# Side-chain swaps in a nanobody against a cupin protein

The target is a cupin domain-containing protein from Alphaproteobacteria.

Target sequence: MPPPKRRRHDDAPVLARFPLHLGRRSRALPQPEFTGMEWYAAYFERHASDGDDAWIAQQFSFSESWTSCERHPLGDEAVICASGEITLIQELPDGPRKIDLRAGDYAVNPRGVWHTADVSGRATALFITAGRGTEHRPR

Starting nanobody, numbered sequentially along the chain: DVQLQASGGGSVQAGGSLRLSCVASQNISRFYDVGWYRQVPGSQRERVALIYLTAEIYAGSVEGRFTISRDNAKNSIYLQMNNLKPEDSAVYYCRADRTKPYWGQGTQVTVSS

Modelled complex:
């Protein structure tokens, strides 16, 4: 006798499409669907009252190494590898630091540190970022 | 101004494949985002696939079946659509974005059961 199927009443947001705002007083607020770079302006305006005391959680998947570097001047970023393999590359004063991440591994991009990533095959990671003021440059 | 020209649509039976192409009039490497959207008449345009920098994001309904890619040297954005279903029938639009969005004219995809 097969188990009864439970009818779905509400669909849970998929993190790959709907970022999660982790705000002050431990609030966790689902966000509208991610639409690319311009999405962030509305996000930061909507949550301006949280100032620099908030994080955004996003899931991204990659089939190619990054073509740009990023840095987050106003806070840290946690990178958690969910699947595949990612080599995170941080630009430190003493030279590049390379961190190999497999599923379950994580690393922290400290505030103000330029970083990029190499990806072989396909990889997925969760990024928990203090993202206000994030900067990009070509790699 | 950027012009986007989408092509590759057509009619196919369910389970079939199509490959959409979108050629830009300018170097697409200057855009942060490139993607494909689709629209059925009377409905809002929905995102199908997006490349944000190098990250790939897919609608749940197409995950595992569709693959987005870009070729900066050819100023082209592609959508490989496999295992097509009748609900994939729509006009497909390519999009590129840096400070404001640019849209292609659309290409019709029709999947018959």
């Amino acid at each position: 006798m097969p188990p009864p199927k439970r009818r779905r009443h509400d669909d849970a947001p998929v993190l790959a499409r709907f970022p999660l705002h982790l705000g002050r007083r431990s609030r966790a607020l689902p966000q509208p669907e991610f639409t690319g770079m311009e999405w962030y302006a509305a996000y930061f305006e909507r949550h301006a009252s949280d100032g620099d005391d908030a994080w955004i959680a996003q899931q991204f998947s990659f089939s190619e190494s990054w073509t740009s570097c990023e840095r987050h001047p106003l806070g840290d970023e946690a990178v958690i590898c969910a699947s595949g393999e990612i080599t995170l590359i941080q630009e430190l004063p003493d030279g590049p630091r390379k961190i190999d991440l497999r599923a379950g591994d994580y690393a922290v991009n400290p505030r103000g540190v330029w970083h990029t990533a190499d990806v072989s095959g396909r990889a997925t990671a969760l990024f928990i970022t203090a993202g206000r003021g994030t900067e990009h440059r070509p790699r | 101004d950027v012009q986007l020209q989408a092509s590759g649509g057509g009619s196919v039976q369910a389970g079939g494949s199509l490959r959409l192409s979108c050629v830009a009039s300018q170097n697409i490497s200057r855009f942060y985002d490139v993607g494909w959207y689709r629209q059925v008449p009377g409905s809002q345009r929905e995102r199908v696939a997006l490349i944000y920098l190098t990250a790939e994001i897919y609608a749940g309904s197409v995950e595992g079946r569709f693959t987005i890619s870009r070729d900066n040297a050819k100023n082209s954005i592609y959508l490989q659509m496999n295992n097509l279903k009748p609900e994939d029938s729509a006009v497909y639009y390519c999009r590129a974005d840096r400070t404001k969005p640019y849209w292609g004219q659309g290409t019709q995809v029709t999947v018959s059961s």

All structures and binding outcomes here are computed predictions, and none has been measured.

## 1. Leu50→His

With Leu50→His in CDR2, the binder is predicted to grip the target about as well as its parent, the starting design, which stays. Leucine packs against target Thr35, whereas histidine only grazes it. Binder Arg47 loses its salt bridge to target Glu33 while binder Arg70 gains one to target Glu64, so losses and gains may cancel.

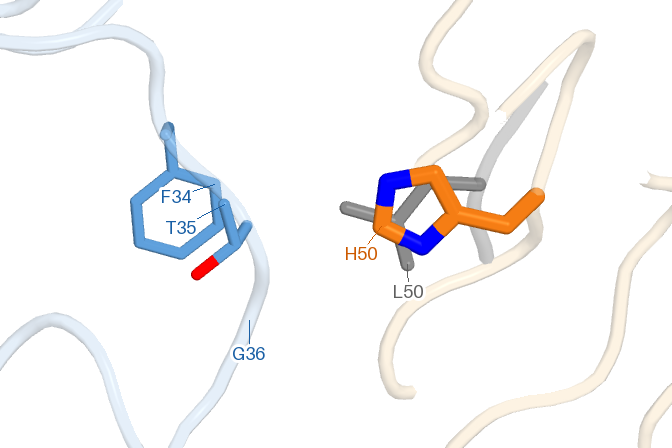
Leu50→His near target Phe34, Thr35 and Gly36, with the old side chain gray, the new one orange and target residues blue. Here and below, any dashes link polar atoms that lie close in one sampled model; some don't hold up in repeat predictions, and the text doesn't count them.

## 2. Ala55→Leu and Thr99→Ser

Under Ala55→Leu and Thr99→Ser, predicted binding deteriorates sharply versus the parent. Ala55 in CDR2 nestles against target Phe60 and Phe62, while Thr99 in CDR3 makes no lasting contact. The candidate cannot be placed reliably on the target. Crowding by leucine is plausible, though the pairing leaves the cause open.

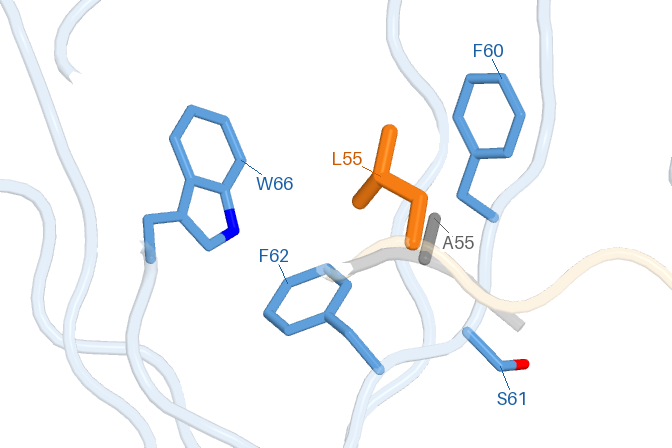
Ala55→Leu beside target Phe60, Ser61, Phe62 and Trp66.

## 3. Ile57→Leu and Asp97→Ala

With Ile57→Leu and Asp97→Ala installed, the candidate is expected to be an equivalent binder, and the parent stays. Leucine preserves the CDR2 isoleucine's contacts with target Phe34 and Phe60. Alanine removes a negative CDR3 charge near target Glu38, but relieving that possible repulsion brings no evident net gain.

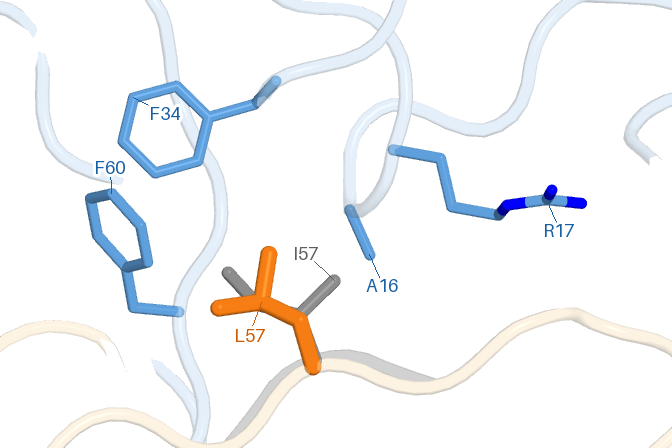
Ile57→Leu beside target Phe34 and Phe60.

## 4. Tyr52→Asp and Tyr58→Leu

Tyr52→Asp and Tyr58→Leu, both in CDR2, give a large predicted impairment. Tyr52 lies against target Phe34, Gly36, Met37, Tyr40 and Phe60, whereas Tyr58 only brushes target Arg17 and Arg122. No dependable bound structure emerges. A small, charged aspartate probably suits that hydrophobic patch poorly, although neither swap is isolated.

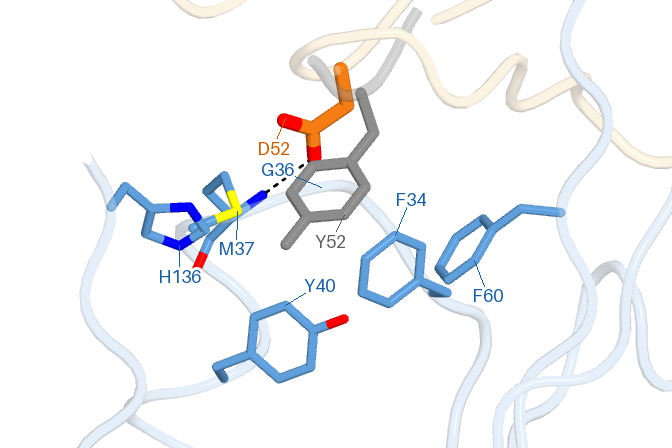
Tyr52→Asp among target Phe34, Met37, Tyr40 and Phe60.

## 5. Tyr52→Ile

With Tyr52→Ile alone, the modelled grip is far weaker. Isoleucine keeps target Phe34, Gly36 and Met37 but no longer reaches Tyr40 or Phe60. New contacts elsewhere, including binder Leu53 against target His136, fail to compensate. Hydrophobicity alone seems insufficient here: the patch appears to need a ring's reach and flat face.

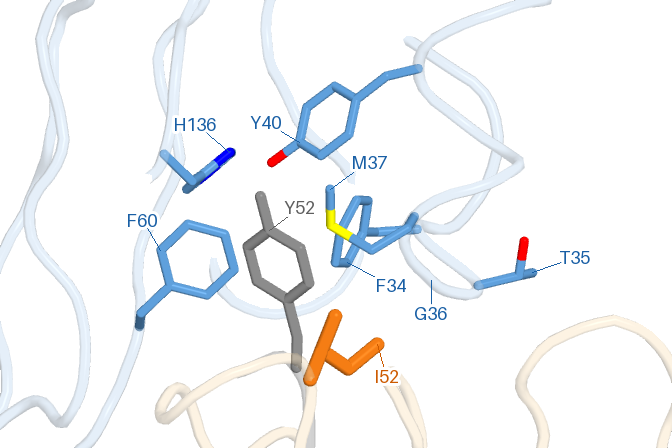
Tyr52→Ile among target Phe34, Met37, Tyr40 and Phe60.

## 6. Leu50→Ile and Ala55→Ile

For Leu50→Ile with Ala55→Ile, computed binding falls far below the parent's. The original residues touch target Thr35 and the Phe60–Phe62 pair respectively, but the candidate's placement is uncertain. Isoleucine branches next to the backbone and is much bulkier than alanine, so either site could be strained.

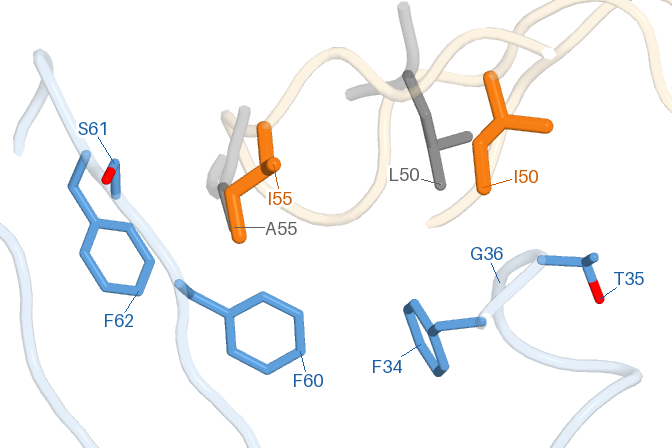
Leu50→Ile and Ala55→Ile near target Thr35, Phe60 and Phe62.

## 7. Ile28→Thr and Asp33→Glu

Carrying Ile28→Thr and Asp33→Glu in CDR1, the candidate is predicted to be a superior binder and becomes the parent. Neither residue at position 28 contacts the target consistently. Glutamate keeps aspartate's hydrogen bond to the backbone of target Met37, though not its packing on Gly36.

Binder Leu53 now meets target His136, and binder Thr54 and Arg70 engage target Glu64. The longer acid may let the loops settle differently, but similar contacts appear in candidates that do not improve, and neither swap can take sole credit.

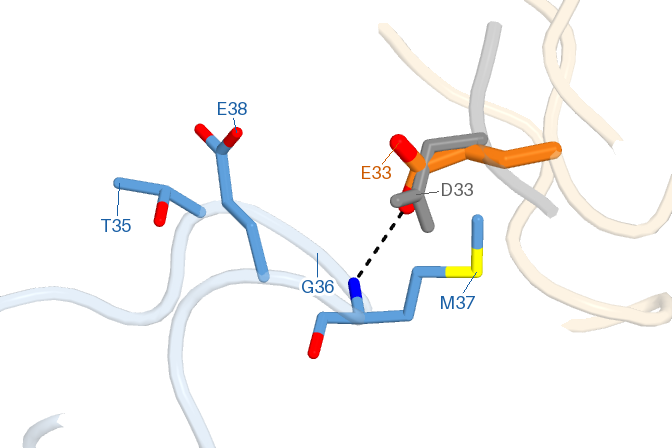
Asp33→Glu beside target Thr35, Gly36, Met37 and Glu38.

## 8. Leu50→Thr

Leu50→Thr brings a severe predicted impairment. In the new parent, leucine only skims target Thr35 and Gly36, yet threonine leaves no convincing complex. Such light contacts do not explain the loss. Since histidine is tolerated and the isoleucine candidate fares badly, branching next to the backbone may be the difficulty.

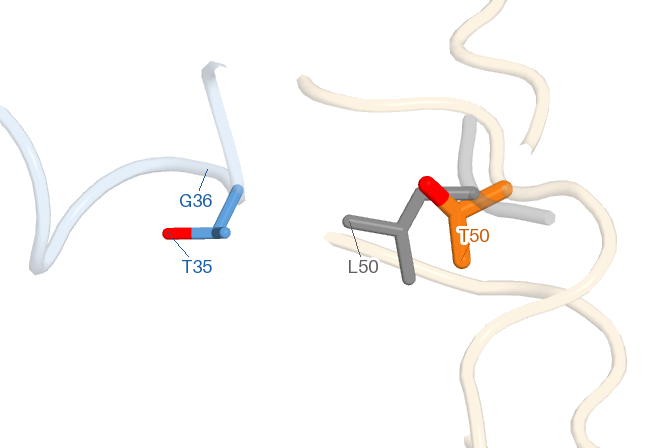
Leu50→Thr near target Thr35 and Gly36.

## 9. Glu33→Leu and Thr54→Lys

With Glu33→Leu and Thr54→Lys, the binder is expected to hold the target far less well, and its position cannot be modelled reliably. Leucine's side chain cannot reproduce the hydrogen bond to target Met37. Lysine could complement target Glu64 in charge, but may be too long for the CDR2 site where threonine sits against Glu64 and Trp66. Either swap could be responsible.

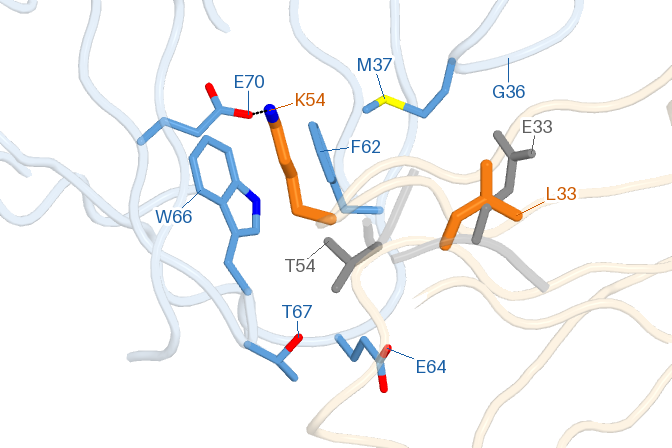
Glu33→Leu and Thr54→Lys near target Met37, Glu64 and Trp66.

## 10. Tyr32→Phe and Asp97→Leu

After Tyr32→Phe and Asp97→Leu, predicted binding holds steady, and the parent is kept. Phenylalanine in CDR1 retains the contact with target Met37 and adds His136, suggesting that the hydroxyl is dispensable. Asp97 packs on Met37 in this parent, whereas leucine only grazes Met37 and Glu38.

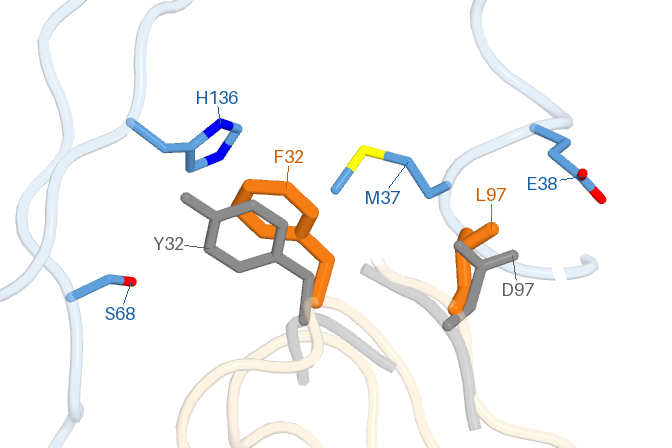
Tyr32→Phe and Asp97→Leu near target Met37, Glu38 and His136.

## 11. Ile51→Arg and Ala59→Thr

With Ile51→Arg and Ala59→Thr in CDR2, the candidate is predicted to be a greatly inferior binder. Arginine turns a glancing contact with target Glu64 into a salt bridge, threonine brushes target Arg17 as alanine does, and binder Leu53 loses target His136. These changes hardly explain so large a drop. Position 51 commonly faces a nanobody's core, so arginine may disturb the loop's support.

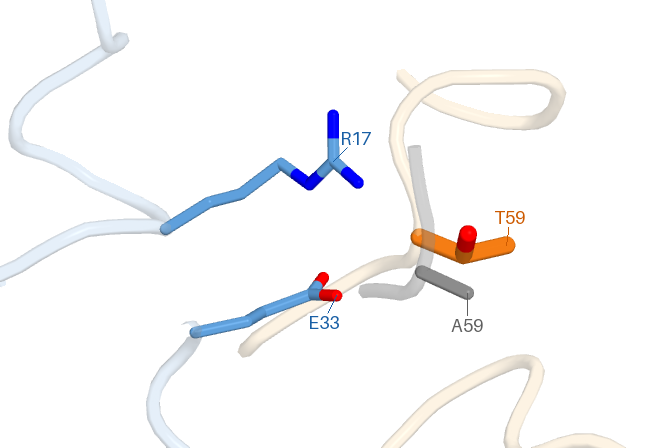
Ala59→Thr near target Arg17 and Glu33.

## 12. Ile57→Met

Ile57→Met yields a clear predicted impairment. Methionine touches target Phe34 and Phe60 just as isoleucine does, so the contacts offer no explanation. A flexible, unbranched chain may fit those rings less snugly than isoleucine or leucine.

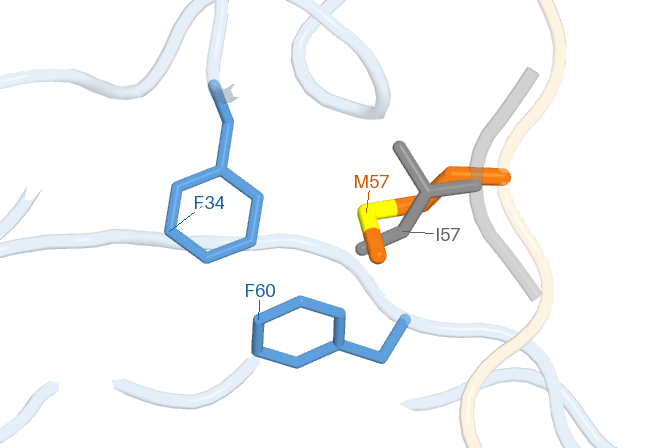
Ile57→Met beside target Phe34 and Phe60.

## 13. Tyr32→Arg and Tyr52→Ile

With Tyr32→Arg and Tyr52→Ile, the computed grip is weaker. Arginine scarcely reaches target Met37, where tyrosine packs, and isoleucine again gives up target Tyr40 and Phe60. The drop is smaller than in candidate 5, but the parent differs, so arginine cannot be credited with softening it.

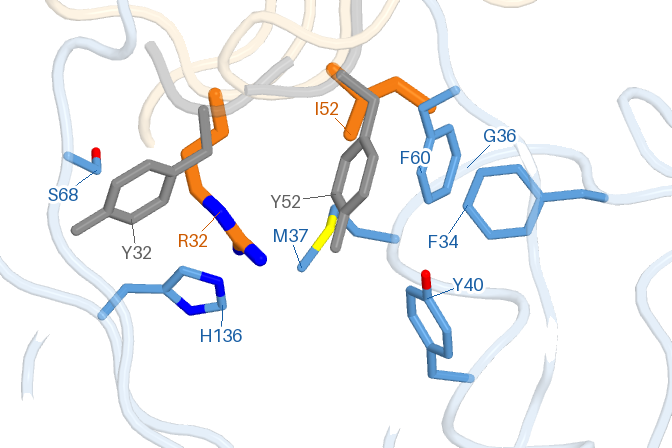
Tyr32→Arg and Tyr52→Ile near target Met37, Tyr40, Phe60 and His136.

## 14. Tyr52→Glu

Under Tyr52→Glu, predicted binding deteriorates steeply. Glutamate touches target Gly36 and hydrogen-bonds to the Met37 backbone, but abandons Phe34, Tyr40 and Phe60. Binder Glu33 loses its own bond to Met37, and binder Arg47 loses its polar links to target Glu33 and Phe34. One new hydrogen bond apparently cannot replace the aromatic packing.

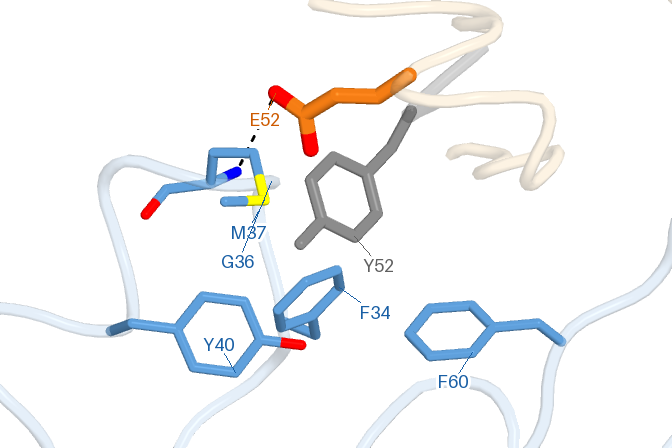
Tyr52→Glu among target Phe34, Gly36, Met37, Tyr40 and Phe60.

## 15. Tyr52→Phe and Ile57→Val

With Tyr52→Phe and Ile57→Val installed, the model predicts an equivalent binder, so the parent remains. Phenylalanine keeps all of tyrosine's packing partners and adds target Gly36, supporting the inference that the ring matters more than its hydroxyl. The shorter valine holds target Phe34 and releases Phe60, with no evident net cost to the pair.

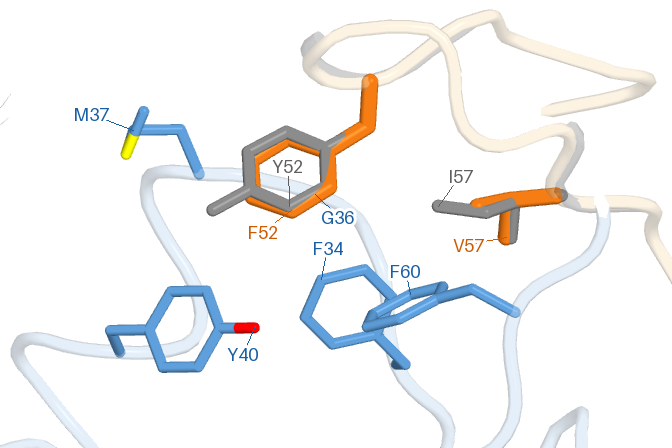
Tyr52→Phe and Ile57→Val near target Phe34, Met37, Tyr40 and Phe60.

## 16. Thr54→Ser

Thr54→Ser gives a predicted improvement and is carried forward. Serine keeps threonine's packing against target Glu64 and Trp66 while adding hydrogen bonds to Glu64 and the backbone of target Thr67. Binder Ser29 also comes to rest on Thr67. Removing the methyl group probably frees the hydroxyl to face these polar partners.

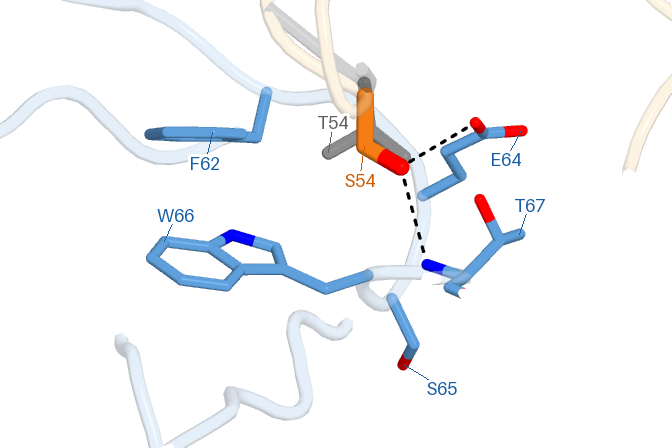
Thr54→Ser beside target Glu64, Trp66 and Thr67.

## What the target wants from a binder

The best design combines Ile28→Thr, Asp33→Glu and Thr54→Ser. It has a confidently modelled interface and is predicted to bind far better than the starting nanobody.

Final sequence: DVQLQASGGGSVQAGGSLRLSCVASQNTSRFYEVGWYRQVPGSQRERVALIYLSAEIYAGSVEGRFTISRDNAKNSIYLQMNNLKPEDSAVYYCRADRTKPYWGQGTQVTVSS

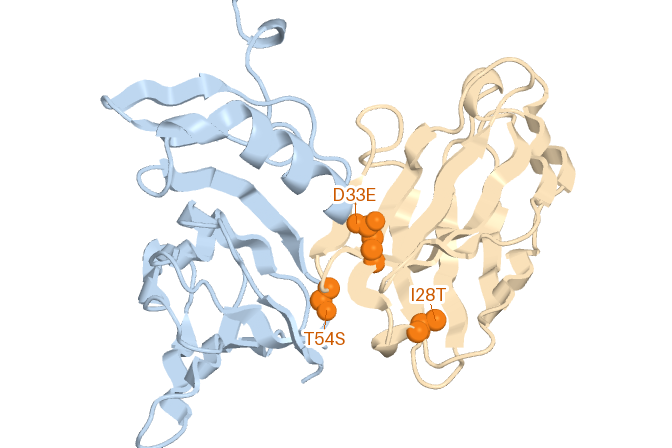
The final complex, with the target pale blue, the binder pale orange and side chains that differ from the start as orange spheres.

The predictions favor an interface carried mainly by CDR2. They call for an aromatic ring at binder position 52, against target Phe34, Met37, Tyr40 and Phe60, with a branched hydrophobic residue at 57 alongside. Serine is preferred at 54, where it hydrogen-bonds to the target's Glu64–Thr67 loop. Alanine is the safest choice at 55, although larger residues appear only in paired swaps.

Around this center, the favored design has an aromatic residue at 32 and, together with Thr28, a glutamate at 33 bonded to the target's Met37 backbone. It retains salt bridges from binder Arg47, Glu56 and Arg70 to target Glu33, Arg122 and Glu64 respectively, though no swap tests these three binder positions. Position 97 appears permissive.

The predictions argue against acidic or aliphatic replacements at 52, threonine at 50 and methionine at 57. With less certainty, they also disfavor bulk at 55 and long positive side chains at 51 or 54, even with an acidic target residue nearby.